# Side-chain edits in a minibinder for an XRE-family regulator

The target is a putative XRE-family transcriptional regulator from Burkholderiales, with the sequence: MSTFSLALPDEICRELGQRVHDRRVGMNLPASELAARIGVSHRTVLRFEATGKCTLDTFVKILEALGAIEDLQPVLAAPVQSVAEMRERATASTRKRAYRKRTNP

The starting design is a minibinder of 91 residues: SREEFRFVLRIARRRAEKFRKGLSKKKFRAITKHMIKQLEFIESQVEASSAEHAAEAASLLAKVKKPGISYKELRRANDDTIRLLERILAA

In silico complex, binder last:
Amino acid sequence: MSTFSLALPDEICRELGQRVHDRRVGMNLPASELAARIGVSHRTVLRFEATGKCTLDTFVKILEALGAIEDLQPVLAAPVQSVAEMRERATASTRKRAYRKRTNP
Amino acid sequence: SREEFRFVLRIARRRAEKFRKGLSKKKFRAITKHMIKQLEFIESQVEASSAEHAAEAASLLAKVKKPGISYKELRRANDDTIRLLERILAA
Repeated sequence: MSTFSLALPDEICRELGQRVHDRRVGMNLPASELAARIGVSHRTVLRFEATGKCTLDTFVKILEALGAIEDLQPVLAAPVQSVAEMRERATASTRKRAYRKRTNP
Repeated sequence: SREEFRFVLRIARRRAEKFRKGLSKKKFRAITKHMIKQLEFIESQVEASSAEHAAEAASLLAKVKKPGISYKELRRANDDTIRLLERILAA
């Protein structure tokens, strides 16, 4: 179950700001250095971390700089590819449940 | 999961700040709806493991669903939700 369905849009934005802050700090990356890498002001990064508000372009650049761009890939993606990928994994000789913690088997 | 409870707790804590600053009628109604969803989630997630926590969530849910709930009552219910989540996460 996705917990974002429990939240208002602005609450989701603030959560994403917090996650960016946490990942950046975990990489020992100053906010000023992140800002320089993506061509925005230092204040733009700080405002995003505090409020979750920025342009979509800036958000994508932040994800790319933090090595998280792949997390954006499934957003609004068509589901057909994941079914085919699951079928391929099921036919492999190694049987293993997916790493999805959201299901409760 | 514990991570899901931490997320809802962060939302509830941020709402406490919004209550302190004041809310428009539109935002008050939207928050009320989402608090209901969040309390339903909490109740469902603890039902099998803690009858006490489930009963606390159900009691808060009933308060938030009260027709004509006041600003002060909703703010108090949010504070009580924070305390409930803190107890759940401490267990």

The site lies near the target's N terminus. A largely uncharged patch, comprising helical Thr3, Phe4 and Leu6 and loop residues Ala7 and Leu8, adjoins a charged helical face bearing Asp10, Glu11, Arg14, Glu15 and Arg19. All structures and binding effects described here are computed predictions, not measurements.

On the binder's first helix, Glu4, Phe7 and Ile11 rest against the target, while Arg10, Arg14 and Lys18 form salt bridges. On its second helix, Ala30, His34, Gln38 and Phe41 meet the uncharged patch, and Lys27 pairs with target Asp10. Each design is made from and compared with the current lead, initially the starting design.

## 1. p.Arg10Tyr/p.Arg14Lys/p.Lys18His

Consider p.Arg10Tyr/p.Arg14Lys/p.Lys18His, which is predicted to worsen binding. In the current lead, binder Arg10 and Arg14 pair with target Glu15, and binder Lys18 with target Asp10. Tyrosine and mostly neutral histidine are poor substitutes in a salt bridge, but the variant has no reliable bound model in which to check this explanation. The edits are discarded.

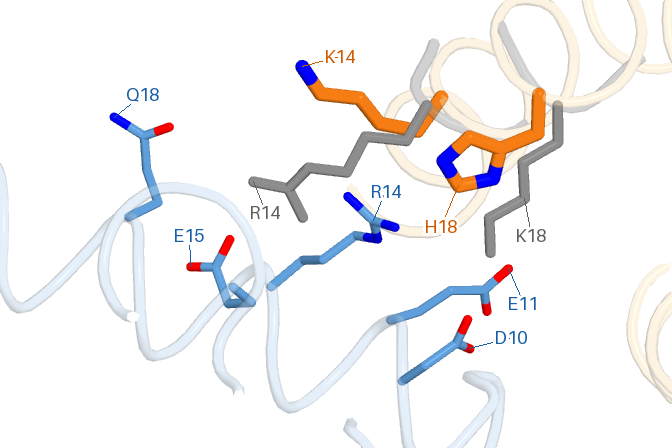
The edits p.Arg14Lys/p.Lys18His, with old side chains in gray, new ones in orange, and target Asp10, Glu11, Arg14 and Glu15 in blue. Dashes in these pictures mark polar contacts in a single prediction; the description keeps to bonds found in a majority of the models.

## 2. p.Phe7Tyr

The edit p.Phe7Tyr appears inconsequential for predicted binding. Tyrosine preserves the ring's contacts with target Thr3, Phe4 and Glu15, though not Ala7. Elsewhere, binder Lys18 gains a salt bridge to target Glu11, and binder Phe41 leaves target Met1. The added hydroxyl seems tolerated without benefit, and phenylalanine stays.

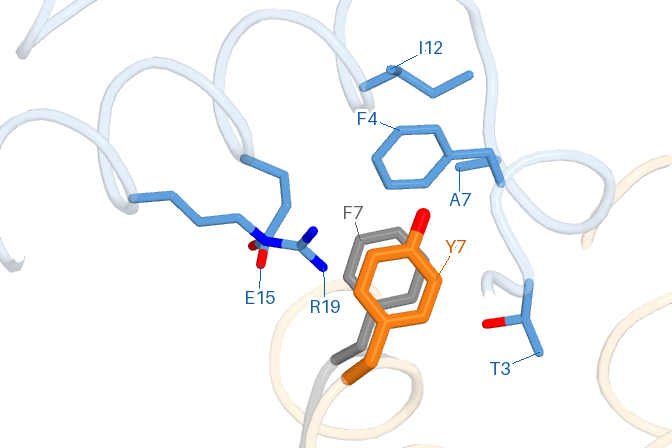
The edit p.Phe7Tyr among target Thr3, Phe4, Ala7 and Glu15.

## 3. p.Arg15Asn

With p.Arg15Asn, the design likely ranks alongside the current lead in predicted binding. Binder Arg15, on the first helix, only grazes target Glu11, so there seems little to lose when asparagine makes no lasting contact. Binder Arg14 and Lys18 gain salt bridges to target Glu11, while binder Lys27 loses its bridge to target Asp10. The edit is not retained.

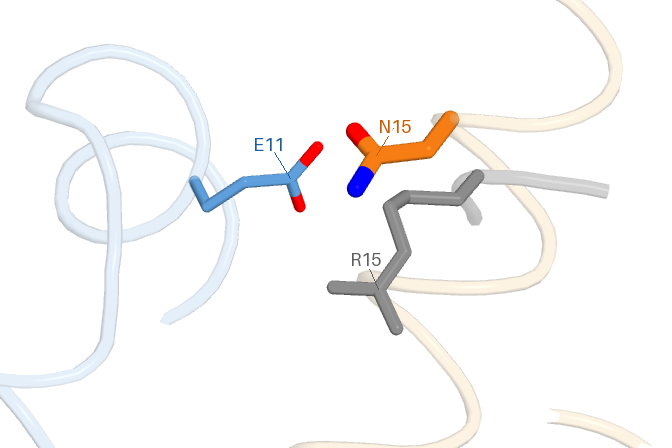
The edit p.Arg15Asn beside target Glu11.

## 4. p.Phe41Ile

For p.Phe41Ile against this target, the prediction is no appreciable effect. Binder Phe41 touches target Met1 and Leu6, whereas isoleucine reaches only Leu6; binder Lys18 again picks up target Glu11. A branched hydrophobic side chain apparently serves as well as a ring here. The current lead is unchanged.

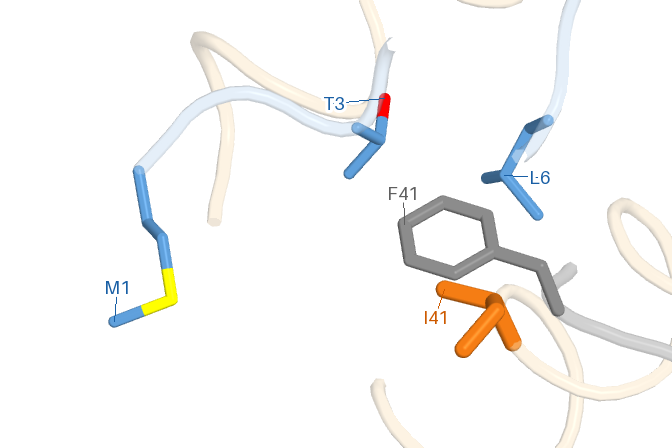
The edit p.Phe41Ile with target Met1, Thr3 and Leu6.

## 5. p.Phe7Thr

Consider p.Phe7Thr, which tends to worsen computed binding. Binder Phe7 spans target Thr3, Phe4, Ala7 and Glu15, linking both parts of the site. Small, polar threonine probably cannot cover that surface, although the variant cannot be placed on the target with confidence. Phenylalanine is kept.

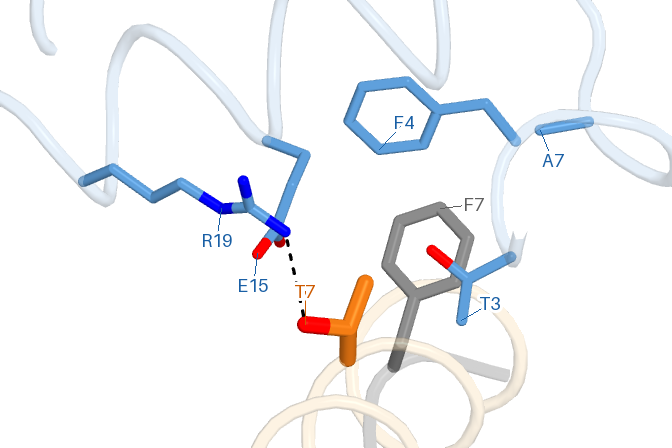
The edit p.Phe7Thr with target Thr3, Phe4, Ala7 and Glu15.

## 6. p.Arg13Glu

The edit p.Arg13Glu appears strongly beneficial to predicted binding, and this design becomes the current lead. Neither side chain at this first-helix position makes a persistent target contact, but its neighbors change. Binder Arg15 gains a hydrogen bond to the backbone of target Leu6, binder Glu17 a salt bridge to target Arg14, and binder Lys18 one to target Glu11. Binder Gln38 loses its hydrogen bond to target Leu6.

The effect is presumably indirect. An acidic residue in this arginine-rich helix may relieve internal repulsion and let nearby side chains settle differently against the target.

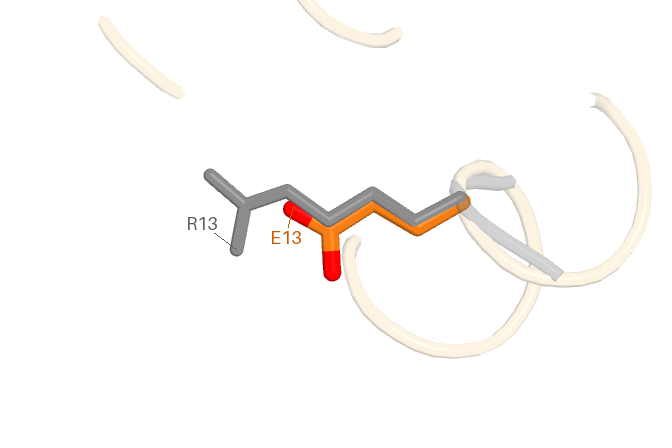
The edit p.Arg13Glu, with the old binder laid onto the new pose and no target residue near enough to draw.

## 7. p.Phe7His/p.Arg14Leu/p.His34Trp

With p.Phe7His/p.Arg14Leu/p.His34Trp, the design ranks far below the current lead in predicted binding. Binder His7 retains target Thr3, Phe4 and Glu15 and adds a hydrogen bond to Thr3. Binder Leu14 lies against target Glu11 and Arg14 but forfeits the salt bridge to Glu15, and binder Trp34 exchanges target Ala7 for Ser5.

Binder Ile11, Lys27 and Ala30 also lose target Glu11, Asp10 and Leu8, respectively. This suggests a broadly disturbed fit, for which no single edit can be blamed. None is carried forward.

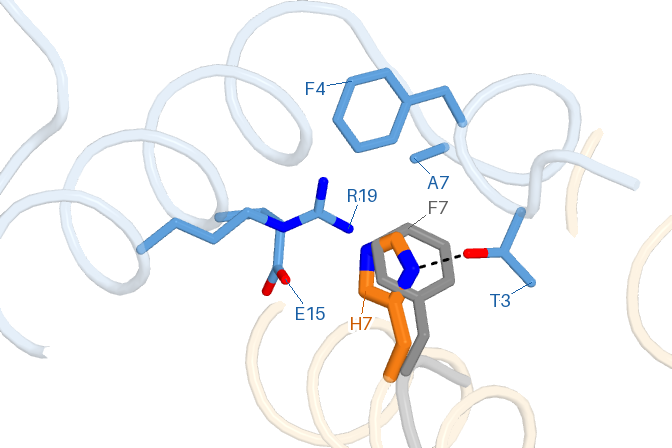
The edit p.Phe7His with target Thr3, Phe4, Ala7 and Glu15.

## 8. p.Glu40Gln

For p.Glu40Gln, the computed verdict is essentially no effect. Neither glutamate nor glutamine at this second-helix position engages the target steadily, which may be why removing the charge matters little. The binder keeps Glu40.

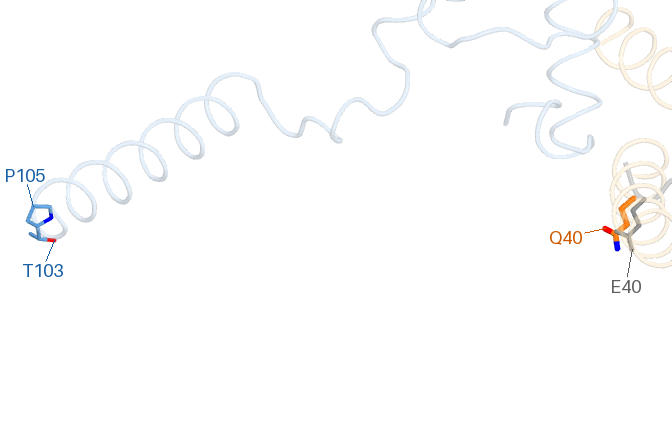
The edit p.Glu40Gln with target Thr103 and Pro105.

## 9. p.His34Phe

Consider p.His34Phe, which is expected to improve binding and joins the current lead. Both rings sit against target Leu6, Ala7 and Leu8. Since the partners are unchanged, the gain plausibly comes from chemistry: phenylalanine matches these nonpolar residues and avoids the cost of taking histidine's nitrogens out of water.

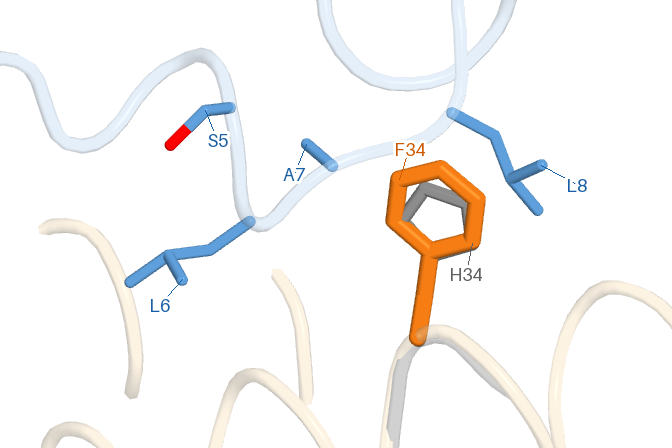
The edit p.His34Phe with target Ser5, Leu6, Ala7 and Leu8.

## 10. p.Phe7Ile/p.Glu17Arg/p.Lys18Ser

The combination p.Phe7Ile/p.Glu17Arg/p.Lys18Ser appears severely detrimental to predicted binding. Binder Ile7 keeps target Glu15 but loses Thr3 and Phe4. Binder Arg17 no longer pairs with target Arg14, whose charge it now shares, and binder Ser18 gives up the salt bridges to target Asp10 and Glu11. A new contact between binder Lys27 and target Leu8 evidently does not compensate. Lost packing and lost charge pairing may both contribute, and all three edits are dropped.

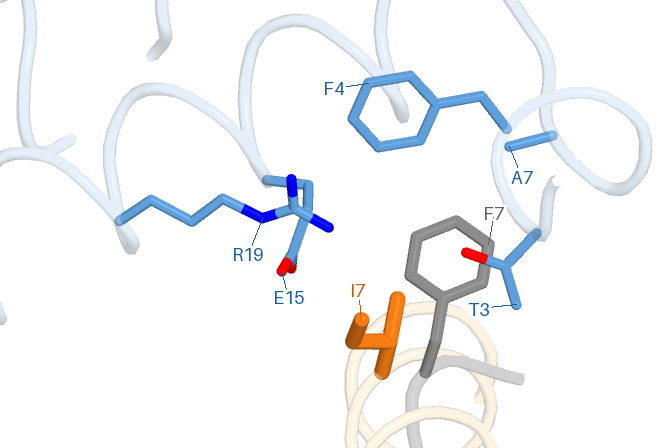
The edit p.Phe7Ile with target Thr3, Phe4, Ala7 and Glu15.

## 11. p.Ala30Phe

With p.Ala30Phe, the design likely falls below the current lead in computed binding. Both side chains touch target Leu8, so the ring finds no new partner. Meanwhile, binder Phe7 gains target Ser2 and binder Phe41 loses target Thr3. The extra bulk may shift the second helix, and alanine stays.

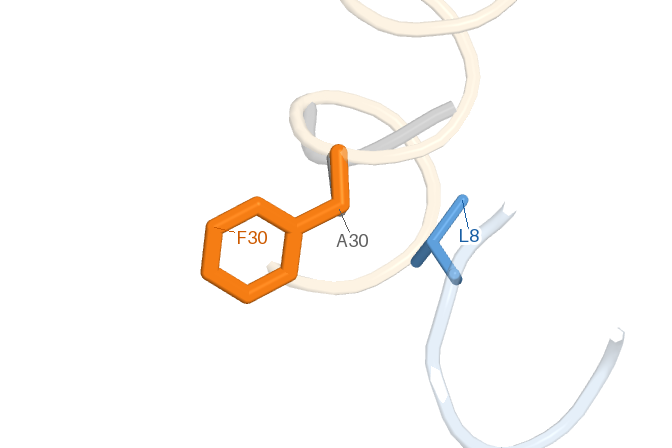
The edit p.Ala30Phe beside target Leu8.

## 12. p.Arg6Gly/p.Ile11Val/p.Arg14Met

For p.Arg6Gly/p.Ile11Val/p.Arg14Met against this target, the prediction is favorable, and all three edits enter the current lead. Binder position 6 has no stable target contact before or after, and binder Val11 preserves isoleucine's contacts with target Ala7 and Glu11. Binder Arg14 pairs with target Glu15 but lies close to the like-charged target Arg14; methionine gives up the bridge and rests against target Glu11 and Arg14.

Binder Phe7 also regains target Ala7, while binder Lys27 and Ala30 lose target Asp10 and Leu8, respectively. Relief of repulsion is a plausible explanation, although this design alone cannot separate the edits.

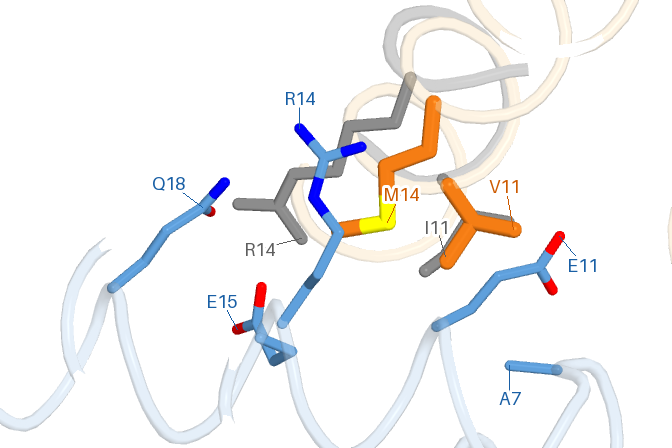
The edits p.Ile11Val/p.Arg14Met with target Ala7, Glu11, Arg14 and Glu15.

## 13. p.Val11Tyr/p.Met14Lys/p.Arg15Asn

Consider p.Val11Tyr/p.Met14Lys/p.Arg15Asn, which is predicted to worsen binding greatly. No dependable complex emerges, so only the old contacts offer clues. Tyrosine may crowd target Ala7 and Glu11, and lysine returns a positive charge to the vicinity of target Arg14. Binder Arg15 now bonds to target Glu11 and the backbone of target Leu6, so asparagine may cost more than in design 3. The set is rejected.

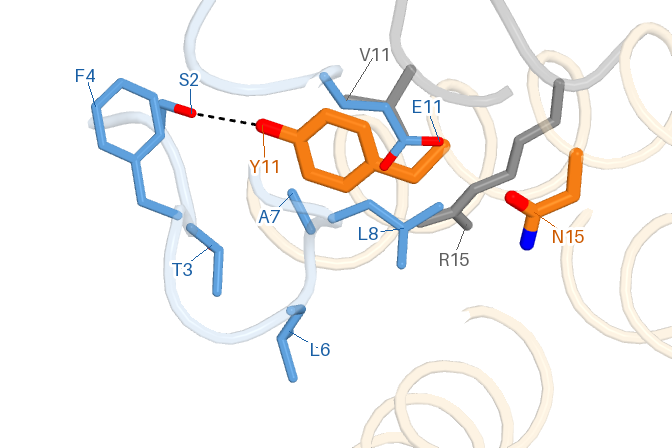
The edits p.Val11Tyr/p.Arg15Asn with target Leu6, Ala7, Leu8 and Glu11.

## 14. p.Met14Gly

The edit p.Met14Gly appears detrimental to computed binding. Glycine loses methionine's contacts with target Glu11 and Arg14. Binder Val11 also leaves target Ala7, and binder Glu17 loses its salt bridge to target Arg14. Lost packing and glycine's low helix propensity probably outweigh any relief from binder Arg10 moving away from target Arg19. Methionine is retained.

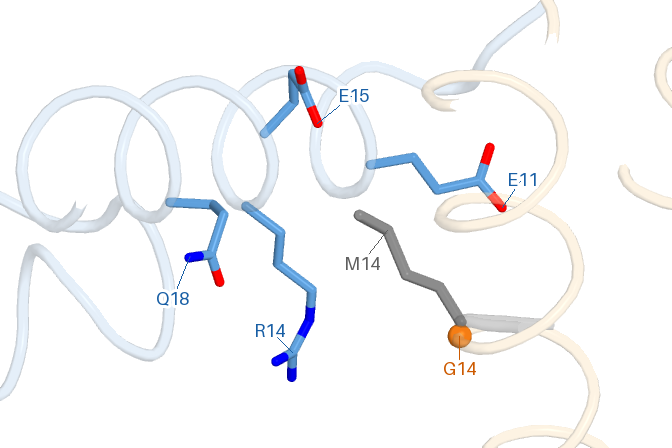
The edit p.Met14Gly with target Glu11, Arg14, Glu15 and Gln18.

## 15. p.Met14Arg

With p.Met14Arg, the design is predicted to rank below the current lead as a binder. Arginine recovers the salt bridge to target Glu15 but again approaches target Arg14. Binder Val11 loses target Ala7 and Glu11, although binder Ala30 regains target Leu8. This reversion isolates one edit of design 12 and supports keeping methionine: the salt bridge seems not to repay the repulsion and lost packing.

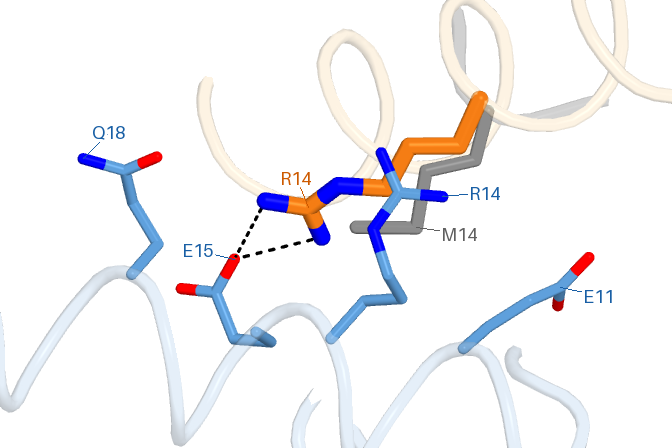
The edit p.Met14Arg with target Glu11, Arg14, Glu15 and Gln18.

## 16. p.Phe7Trp

For p.Phe7Trp, the computed verdict is unfavorable. Tryptophan keeps target Thr3, Phe4, Ala7 and Glu15 and adds a hydrogen bond to the Thr3 backbone, while binder Arg10 moves away from target Arg19. These changes do not explain the decline. The lost contact between binder Val11 and target Glu11 hints that the larger ring disturbs nearby packing. Phenylalanine remains.

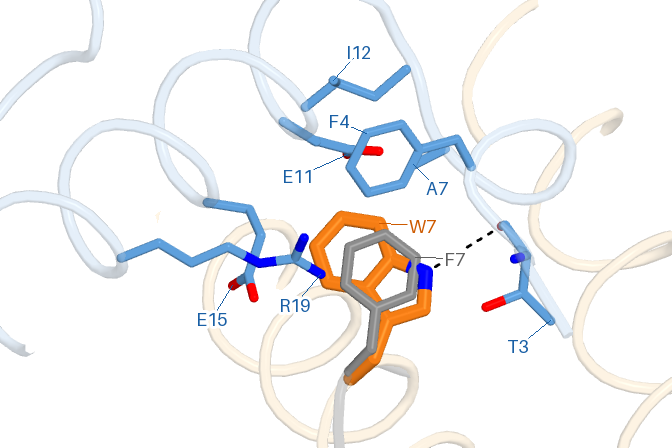
The edit p.Phe7Trp with target Thr3, Phe4, Ala7, Glu11 and Glu15.

## The best design and the preferences of the site

Design 12 is the best overall and ranks far above the start in predicted binding, with a confidently modelled interface. It carries p.Arg6Gly/p.Ile11Val/p.Arg13Glu/p.Arg14Met/p.His34Phe.

Its sequence is: SREEFGFVLRVAEMRAEKFRKGLSKKKFRAITKFMIKQLEFIESQVEASSAEHAAEAASLLAKVKKPGISYKELRRANDDTIRLLERILAA

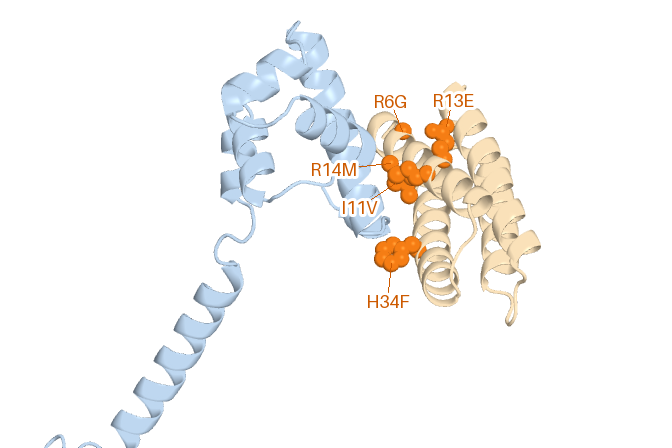
The final complex, with the target in pale blue, the binder in pale orange and side chains that differ from the start as orange spheres.

Over the uncharged patch, the predictions favor moderately sized hydrophobic side chains. Binder Phe7 covers target Thr3, Phe4 and Ala7, with tyrosine tolerated in its place, and binder Phe34 covers target Leu6 to Leu8. Valine or isoleucine serves at binder position 11, and phenylalanine or isoleucine at 41.

Along the charged face, they favor complementary pairs: binder Arg10 with target Glu15, binder Arg15 with target Glu11, binder Glu17 with target Arg14, and binder Lys18 with target Asp10 and Glu11. Binder position 14 fares best with long, uncharged methionine, and position 13 strongly prefers glutamate to arginine despite having no steady target contact. In the binder, the predictions disfavor threonine or tryptophan at position 7, arginine or glycine at 14, and a bulky ring at 30.